# Fitting an antibody to a charged helical face of a Spo0E protein

The site on this Bacillus protein, an aspartyl-phosphate phosphatase of the Spo0E family, poses a mixed chemical problem. Its helices display leucines among lysines, glutamates and histidines, so a binder has to cover greasy patches without burying unpaired charges. All structures and outcomes here come from computational prediction, and none has been confirmed by experiment.

Target: MLMAKLNDLIENKKLKLVELVKKHGFSHTKVLHLSQEIDKLINKYMIIKKEPYNSRVQSEQIHKINKENNLII

Starting antibody Fv: VH: EVHLLESGGNLVQPGGSLRLSCAASGFIIDLAGMSWVRQAPGKGLEWVSGVWALSDGTDYADAVKGRFTITRDNSKNTLYLQMNSLRAEDTAIYYCAKEEILGSWDYFDSWGQGTLVTVSS VL: DIQMTQSPSSLSASVGDRVTITCQASQDIKDDLAWYQQKPGKAPELRIYDADTLQTGVPSRFSGSGSGTDFTFTISSLQPEDIATYYCQQDYNAPWTFGPGTKVDIK

Backbone model:
């Protein structure tokens, strides 16, 4: 479930990035910031997918947040 | 449900300091751009400061640069505004505001109830 | 900094009237404009983003239009619960700036 929500977030941001580039051009600050957000999310996704120990540690952090009534992602 | 709850507003003398808090629930605060927006009594809305999504990057309105510091504590899901060298013109209701998460939009889709800061001698 | 202006500063209208508020930006902001409703004693609430897109749950009597520097917010049939001050806000470049607001009252 965490991986699916993270993937949906990444894919939705990629769609918004295409829209922003069409509206504002590649050099606009909004495009830069969104691109950096996507890169950070992809890195989180790849760490969880490829490194089960790191995924367990991140899952424990997410369970702590959920225990305090905060949502994943 | 997204909820933002501000606290820390108080009466303070000019030159004083105050720290505002905004407790967030219903979302992971690191995923959203977050801002403080203030409203002087009987006046309009004025953006004060913001922190970017998934970043330590911050921006400040000219009126508060060097006096105010915005920080985010992801472990507490809380946004802060440290206000130093307070002036009478800083008197306002201070709102915590959340940017939309899915895009890199800098409009505010959720707001707290606000906390009143009064700077008076 | 991008300066935002609004017209009129206030208006009074009857229930059922069409209400139009305008907002102008000091430079081209594409469609990067939001409209907020602030009821007396309450926090602002997002109504429209990207100039013409209704936020989820917003009644269809609200609409927005425009691009570039000139924007319009419309309430097609004013209701008593629409008494509020309305603000435009550009989200093209920081610092994020708001218009001065338009106060809407019922006659």
């Amino acid at each position: 479930m965490l991986m699916a929500k993270l993937n949906d977030l990444i894919e939705n941001k990629k769609l918004k990035l295409v829209e922003l580039v069409k509206k504002h051009g590649f050099s606009h600050t909004k495009v830069l910031h969104l691109s950096q957000e996507i890169d950070k999310l992809i890195n989180k996704y790849m760490i969880i997918k490829k490194e089960p120990y790191n995924s367990r540690v991140q899952s424990e952090q997410i369970h702590k947040i959920n225990k305090e009534n905060n949502l994943i992602i | 449900e997204v909820h933002l709850l501000e606290s820390g507003g108080n009466l303070v003398q000019p030159g004083g300091s105050l720290r505002l808090s905004c407790a967030a629930s219903g979302f992971i605060i690191d995923l959203a751009g977050m801002s403080w927006v203030r409203q002087a009594p009987g006046k309009g809305l004025e953006w004060v400061s913001g922190v970017w999504a998934l970043s330590d990057g911050t921006d400040y309105a000219d009126a508060v640069k060097g006096r105010f510091t915005i920080t985010r504590d992801n472990s507490k899901n809380t946004l802060y505004l440290q206000m130093n060298s307070l002036r009478a013109e800083d008197t306002a209701i201070y709102y915590c505001a959340k940017e939309e998460i899915l895009g890199s939009w800098d409009y505010f889709d959720s707001w707290g109830q606000g906390t009143l800061v009064t700077v008076s001698s | 900094d991008i300066q935002m202006t609004q017209s009129p500063s206030s208006l009074s209208a009857s229930v059922g009237d069409r209400v139009t508020i305008t907002c102008q930006a000091s430079q081209d902001i594409k469609d990067d404009l939001a409209w907020y409703q602030q009821k007396p004693g309450k926090a602002p609430e997002l109504r429209i983003y990207d100039a013409d897109t209704l936020q989820t749950g917003v009644p269809s009597r609200f609409s927005g239009s425009g691009s570039g520097t000139d924007f319009t917010f419309t309430i097609s049939s004013l209701q008593p619960e629409d008494i509020a001050t309305y603000y435009c806000q550009q989200d093209y470049n920081a610092p994020w700036t708001f218009g001065p607001g338009t106060k809407v009252d019922i006659k």

Numbering is sequential along each chain. HC and LC mark the antibody's heavy and light chains, and residues without a prefix belong to the target. Each design is built on and compared with the best so far, called the reference.

## 1. HC G26->L / HC L54->Y

HC G26 has no stable contact, while HC L54 rests against E37 and L41 and hydrogen-bonds to K40 through backbone. The design ranks lower. The tyrosine reaches K44 but gives up E37 and the K40 bond, and other packing on L9 and E37 disappears. The ring may fit poorly, though an indirect effect of HC L26 is possible.

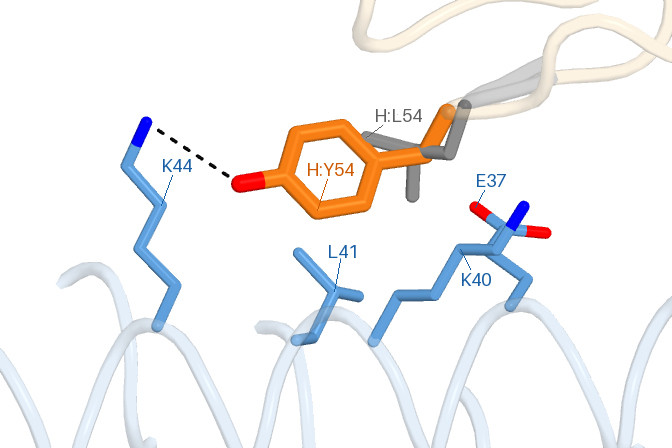
HC L54->Y beside E37, K40, L41 and K44, with the old side chain gray, the new one orange and target residues blue. Each close-up shows one of several predicted models, with close polar atoms joined by dashes; only those that persist from model to model count as bonds in the text.

## 2. HC I28->L / LC N93->Q

HC I28 makes no lasting contact, and LC N93 only grazes H28. The ranking hardly moves. The leucine meets K67, E68 and L71, but HC L31 leaves L9, perhaps cancelling the gain.

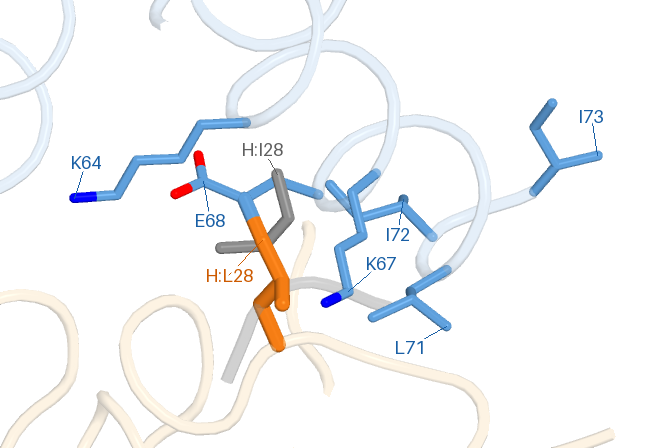
HC I28->L with K67, E68 and L71.

## 3. HC L102->Q / HC G103->R

Both CDR-H3 residues brush the area around K13 and K16. The modelled interaction stays about level. Glutamine hydrogen-bonds to N12 and arginine lies against K16, apparently offset by lost packing on L9, L34 and K23.

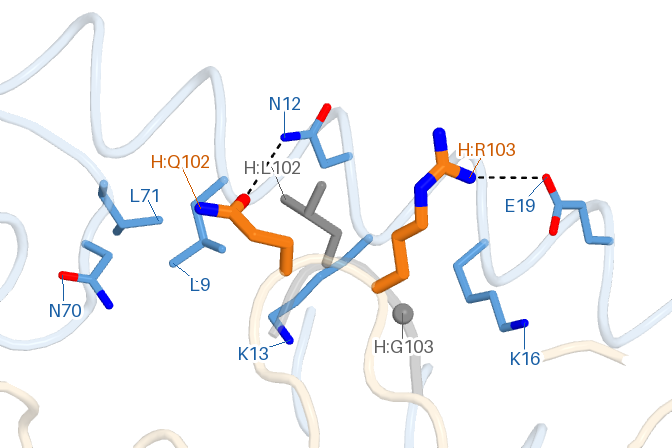
HC L102->Q / HC G103->R near N12, K13, K16 and E19.

## 4. HC W52->S / HC G103->E

HC W52 leans on H33, while HC G103 lightly touches K13, K16, L34 and E37. This design ranks far lower, and no reliable pose emerges. Losing the broad indole is a plausible cause, but the pair does not isolate it.

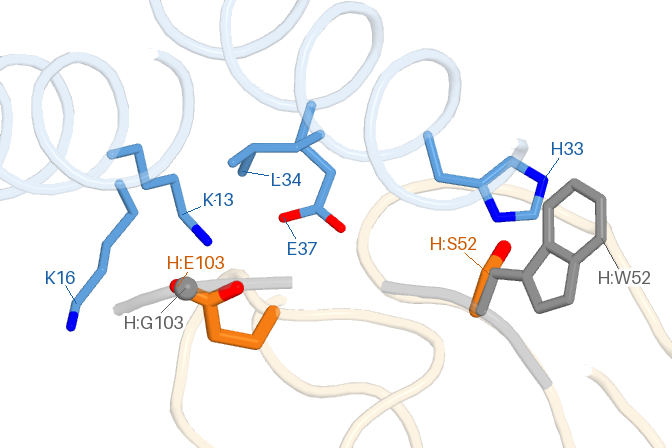
HC W52->S / HC G103->E overlaid on the reference pose, with K13, K16, H33, L34 and E37.

## 5. LC D32->N / LC Y92->G

LC D32 forms salt bridges with K23 and K30 and a hydrogen bond with H24. LC Y92 covers H24 and H28, with a backbone hydrogen bond to the latter. The modelled interaction gets much weaker, leaving the antibody's placement uncertain. Removing a charge and a ring together probably undoes the light chain's anchorage.

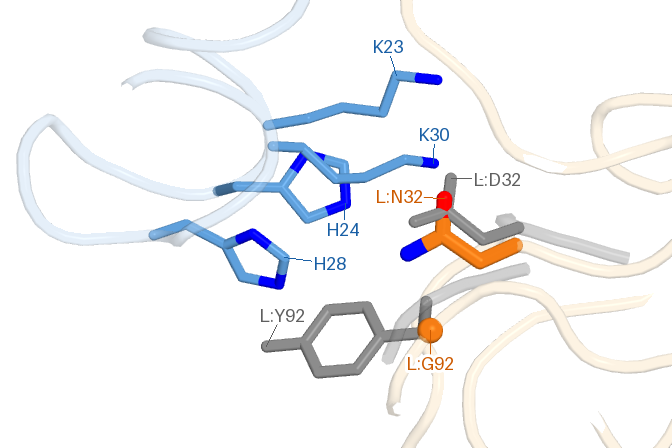
LC D32->N / LC Y92->G overlaid on the reference pose, with K23, H24, H28 and K30.

## 6. HC G26->D / HC I28->V

Neither CDR-H1 residue touches the target consistently. The result is essentially a tie. Valine finds I65 and aspartate skims E68 while HC L31 loses L9, suggesting an even trade at the rim.

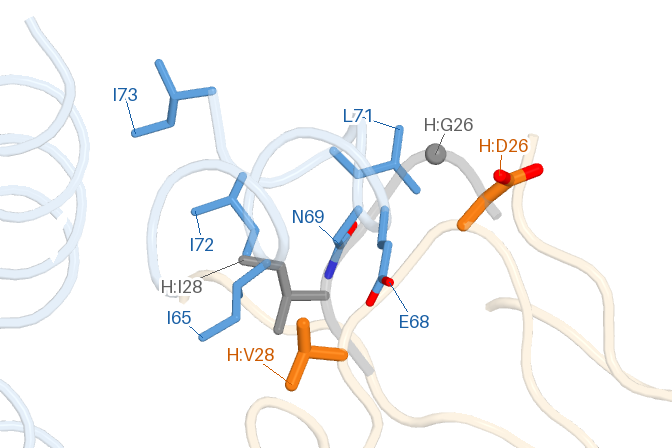
HC G26->D / HC I28->V near I65, E68 and L71.

## 7. HC L102->Q / LC Q55->H

HC L102 grazes L9, N12, K13 and K16, and LC Q55 has no regular partner. Little changes in rank. Glutamine again bonds to N12, HC W105 trades K16 for K30 and H33, and HC S104 leaves L34. The new bond may do little more than replace one to water.

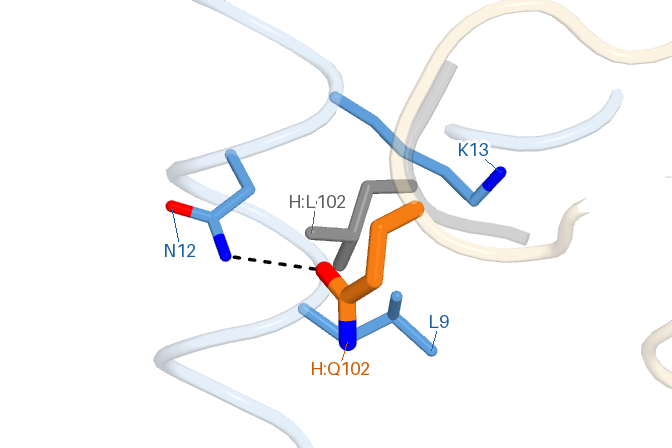
HC L102->Q beside L9, N12 and K13.

## 8. HC L54->E / HC S104->Y

HC L54 sits on E37 and L41, and HC S104 on L34. The modelled interaction gets weaker. Glutamate keeps the leucine's contacts and adds a salt bridge to K44, while tyrosine reaches L20, K23 and K30. However, HC W105 loses L20 and LC D91 loses its K30 salt bridge, so the tyrosine may be crowding its neighbours.

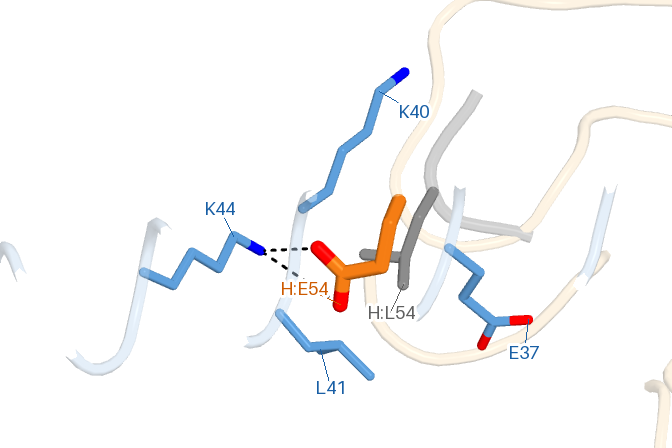
HC L54->E with E37, K40, L41 and K44.

## 9. HC L31->I / HC L102->I

HC L31 contacts L9, and HC L102 lies loosely along the same helix. The design ranks about the same. HC I31 just reaches I72 and I73, while HC I102 meets N12 and makes a backbone hydrogen bond with K13. Both positions seem tolerant of altered branching.

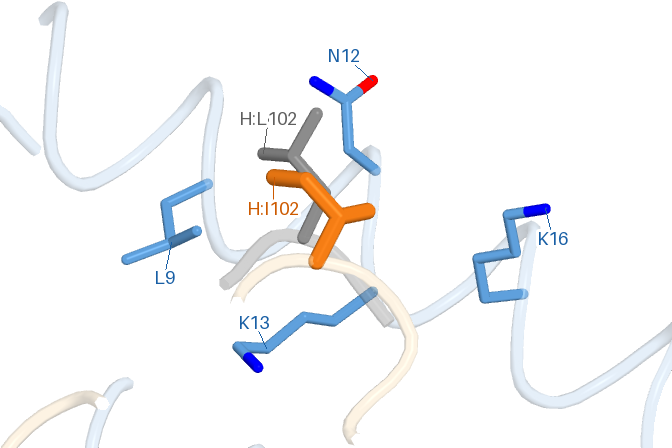
HC L102->I beside L9, N12, K13 and K16.

## 10. HC W52->R / HC S55->N

HC W52 rests on H33, and HC S55 scarcely reaches K40. No clear difference results. Arginine keeps the H33 contact and asparagine settles against K40, though some packing goes elsewhere. Arginine's long chain and flat tip may stand in for the indole in a way serine cannot.

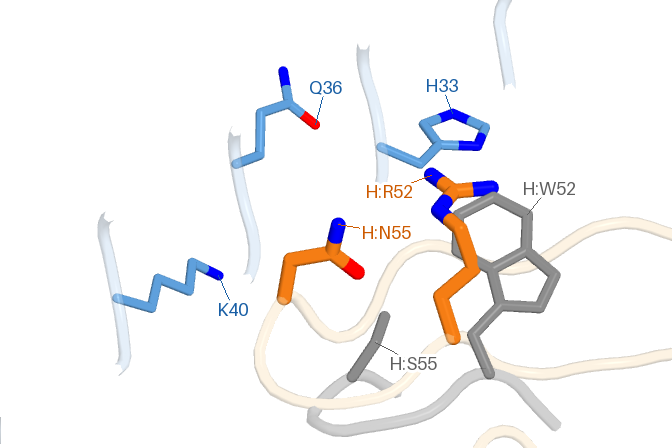
HC W52->R / HC S55->N with H33, Q36 and K40.

## 11. LC D32->N / LC Y92->E

LC D32 pairs with K23 and K30, and LC Y92 lies over H24 and H28. The design ranks much lower, with no dependable pose. As in design 5, the damage could come from neutralizing the aspartate, removing the tyrosine, or both.

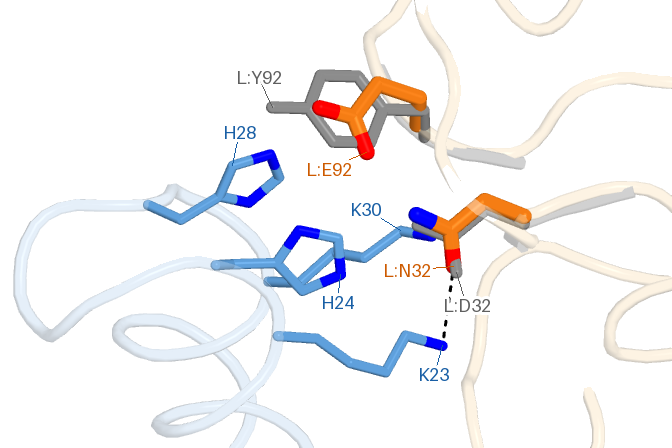
LC D32->N / LC Y92->E near K23, H24, H28 and K30.

## 12. HC G103->E / LC D91->L

HC G103 makes only glancing contacts, while LC D91 holds K30 by a salt bridge and a backbone hydrogen bond. This design ranks higher and becomes the reference.

The pose shifts. Leucine keeps the backbone bond, HC W105 gains K30 and L34, and HC W52 gains T29, although HC L31 and HC S104 lose packing. Since the glutamate only brushes K16, the benefit probably comes from repacking around K30, which would outweigh the lost salt bridge.

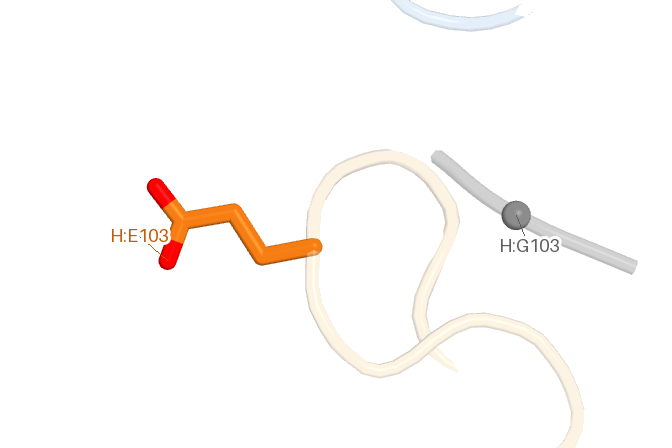
HC G103->E, with the previous binder overlaid on the new pose.

## 13. HC L102->Q / HC E103->R

HC L102 now rests on L9, and HC E103 grazes K16. The modelled interaction gets stronger, so both substitutions are kept. The pose moves again: arginine lies against N12, glutamine makes only light contacts, LC W96 meets K30, and some E37 contacts go.

Design 3 has these same CDR-H3 residues yet only ties with the start. The two differ solely by LC D91->L, which suggests that the leucine helps in this setting.

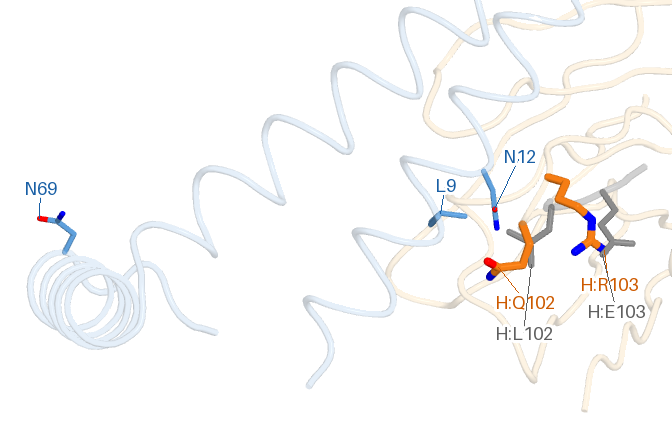
HC L102->Q / HC E103->R with L9, N12 and N69.

## 14. HC W105->F / HC Y107->G

HC W105 leans on K16, while HC Y107 has no persistent contact. The design ranks higher and takes over as the reference. Phenylalanine sits against L20 and K30, HC L54 adds packing on K40, and HC R103 meets K16 despite their like charges. HC D106 loses a salt bridge to K30. Smaller side chains may let the loop settle better, but neither substitution can be credited alone.

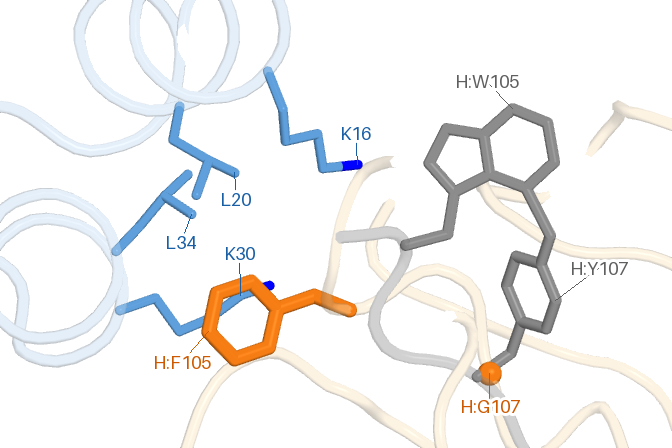
HC W105->F / HC Y107->G near K16, L20, K30 and L34, with the previous binder overlaid on the new pose.

## 15. HC L54->T / LC Y92->R

HC L54 spans E37, K40 and L41, and LC Y92 covers H24 and H28. The modelled interaction gets far weaker. Their backbone hydrogen bonds survive, but threonine loses packing on K40 and L41, and arginine on H28. Other light-chain contacts with K16, K23 and H24 also go. Thinner packing at both ends of the site is the likely cost.

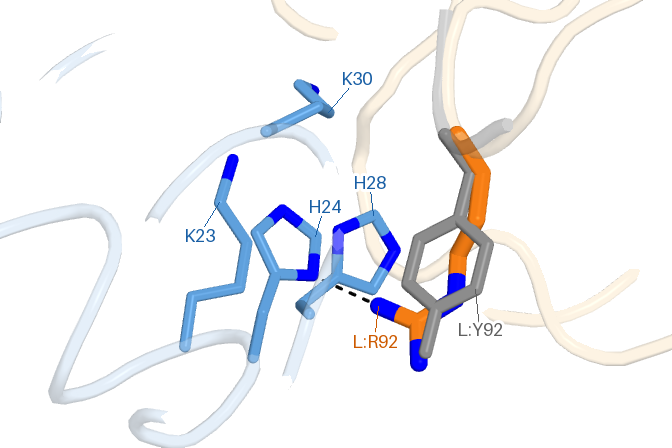
LC Y92->R beside K23, H24, H28 and K30.

## 16. HC F27->V / HC L54->K

HC F27 has no stable partner, and HC L54 lies across E37, K40 and L41. The ranking holds roughly steady. Valine skims L71, and lysine preserves the leucine's contacts, presumably because its methylene chain offers a similar nonpolar surface.

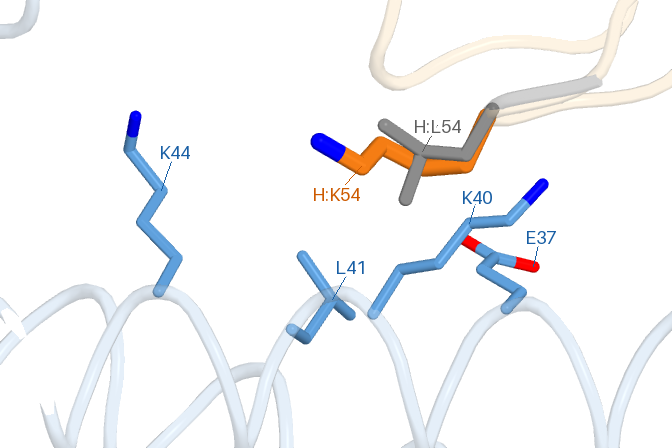
HC L54->K with E37, K40, L41 and K44.

## 17. HC I101->P / HC D106->G

HC I101 makes a backbone hydrogen bond with K13, and HC D106 a salt bridge with K16. This pair ranks lower. Proline keeps the bond, but glycine drops the bridge, and HC R103 loses both K16 and its salt bridge to E19. The aspartate may be what lets arginine sit beside a lysine, although altered loop flexibility could also matter.

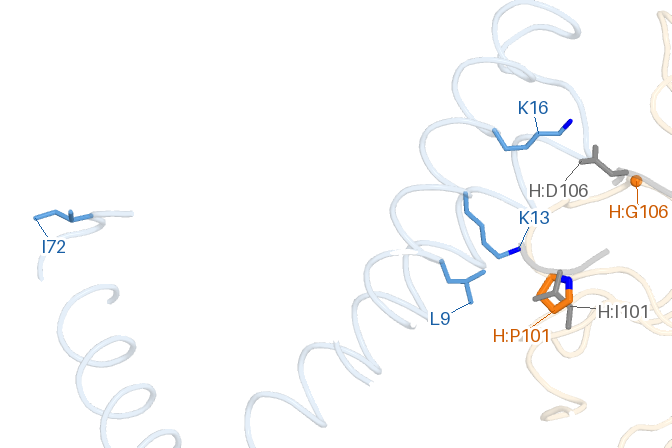
HC I101->P / HC D106->G near L9, K13, K16 and I72.

## The resulting antibody

Design 14 is the best overall, carrying HC L102->Q / HC G103->R / HC W105->F / HC Y107->G / LC D91->L. It ranks far higher than the start, and its predicted interface is moderately confident.

Final sequence: VH: EVHLLESGGNLVQPGGSLRLSCAASGFIIDLAGMSWVRQAPGKGLEWVSGVWALSDGTDYADAVKGRFTITRDNSKNTLYLQMNSLRAEDTAIYYCAKEEIQRSFDGFDSWGQGTLVTVSS VL: DIQMTQSPSSLSASVGDRVTITCQASQDIKDDLAWYQQKPGKAPELRIYDADTLQTGVPSRFSGSGSGTDFTFTISSLQPEDIATYYCQQLYNAPWTFGPGTKVDIK

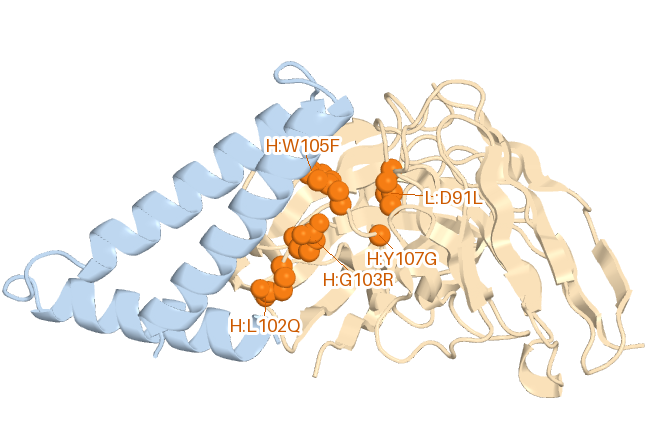
The whole complex, with the target pale blue, the binder pale orange and side chains that differ from the start as orange spheres.

## What this target wants

The predictions favor acidic partners for the target's lysines: LC D31 and LC D32 at K23, LC D32 at K30, and HC D106 and LC D50 at K16. They also favor nonpolar surroundings for K30, supplied by HC F105, HC W52, LC W96 and LC L91, so a lysine need not receive every available salt bridge. In that setting, the preferred CDR-H3 has HC Q102 bonding to N12, HC R103 pairing with E19, and a small HC S104 bonding to K13 and E37.

Around this centre, they favor an aromatic LC Y92 over H24 and H28, a large side chain at HC 52 against H33, and an aliphatic stretch at HC 54 across E37, K40 and L41. CDR-H1 substitutions offer little. With the caveat that each comes from paired substitutions, the changes to avoid are neutralizing LC D32, replacing LC Y92, shrinking HC W52 to serine, removing the acid at HC 106, enlarging HC S104, and putting tyrosine, glutamate or threonine at HC 54.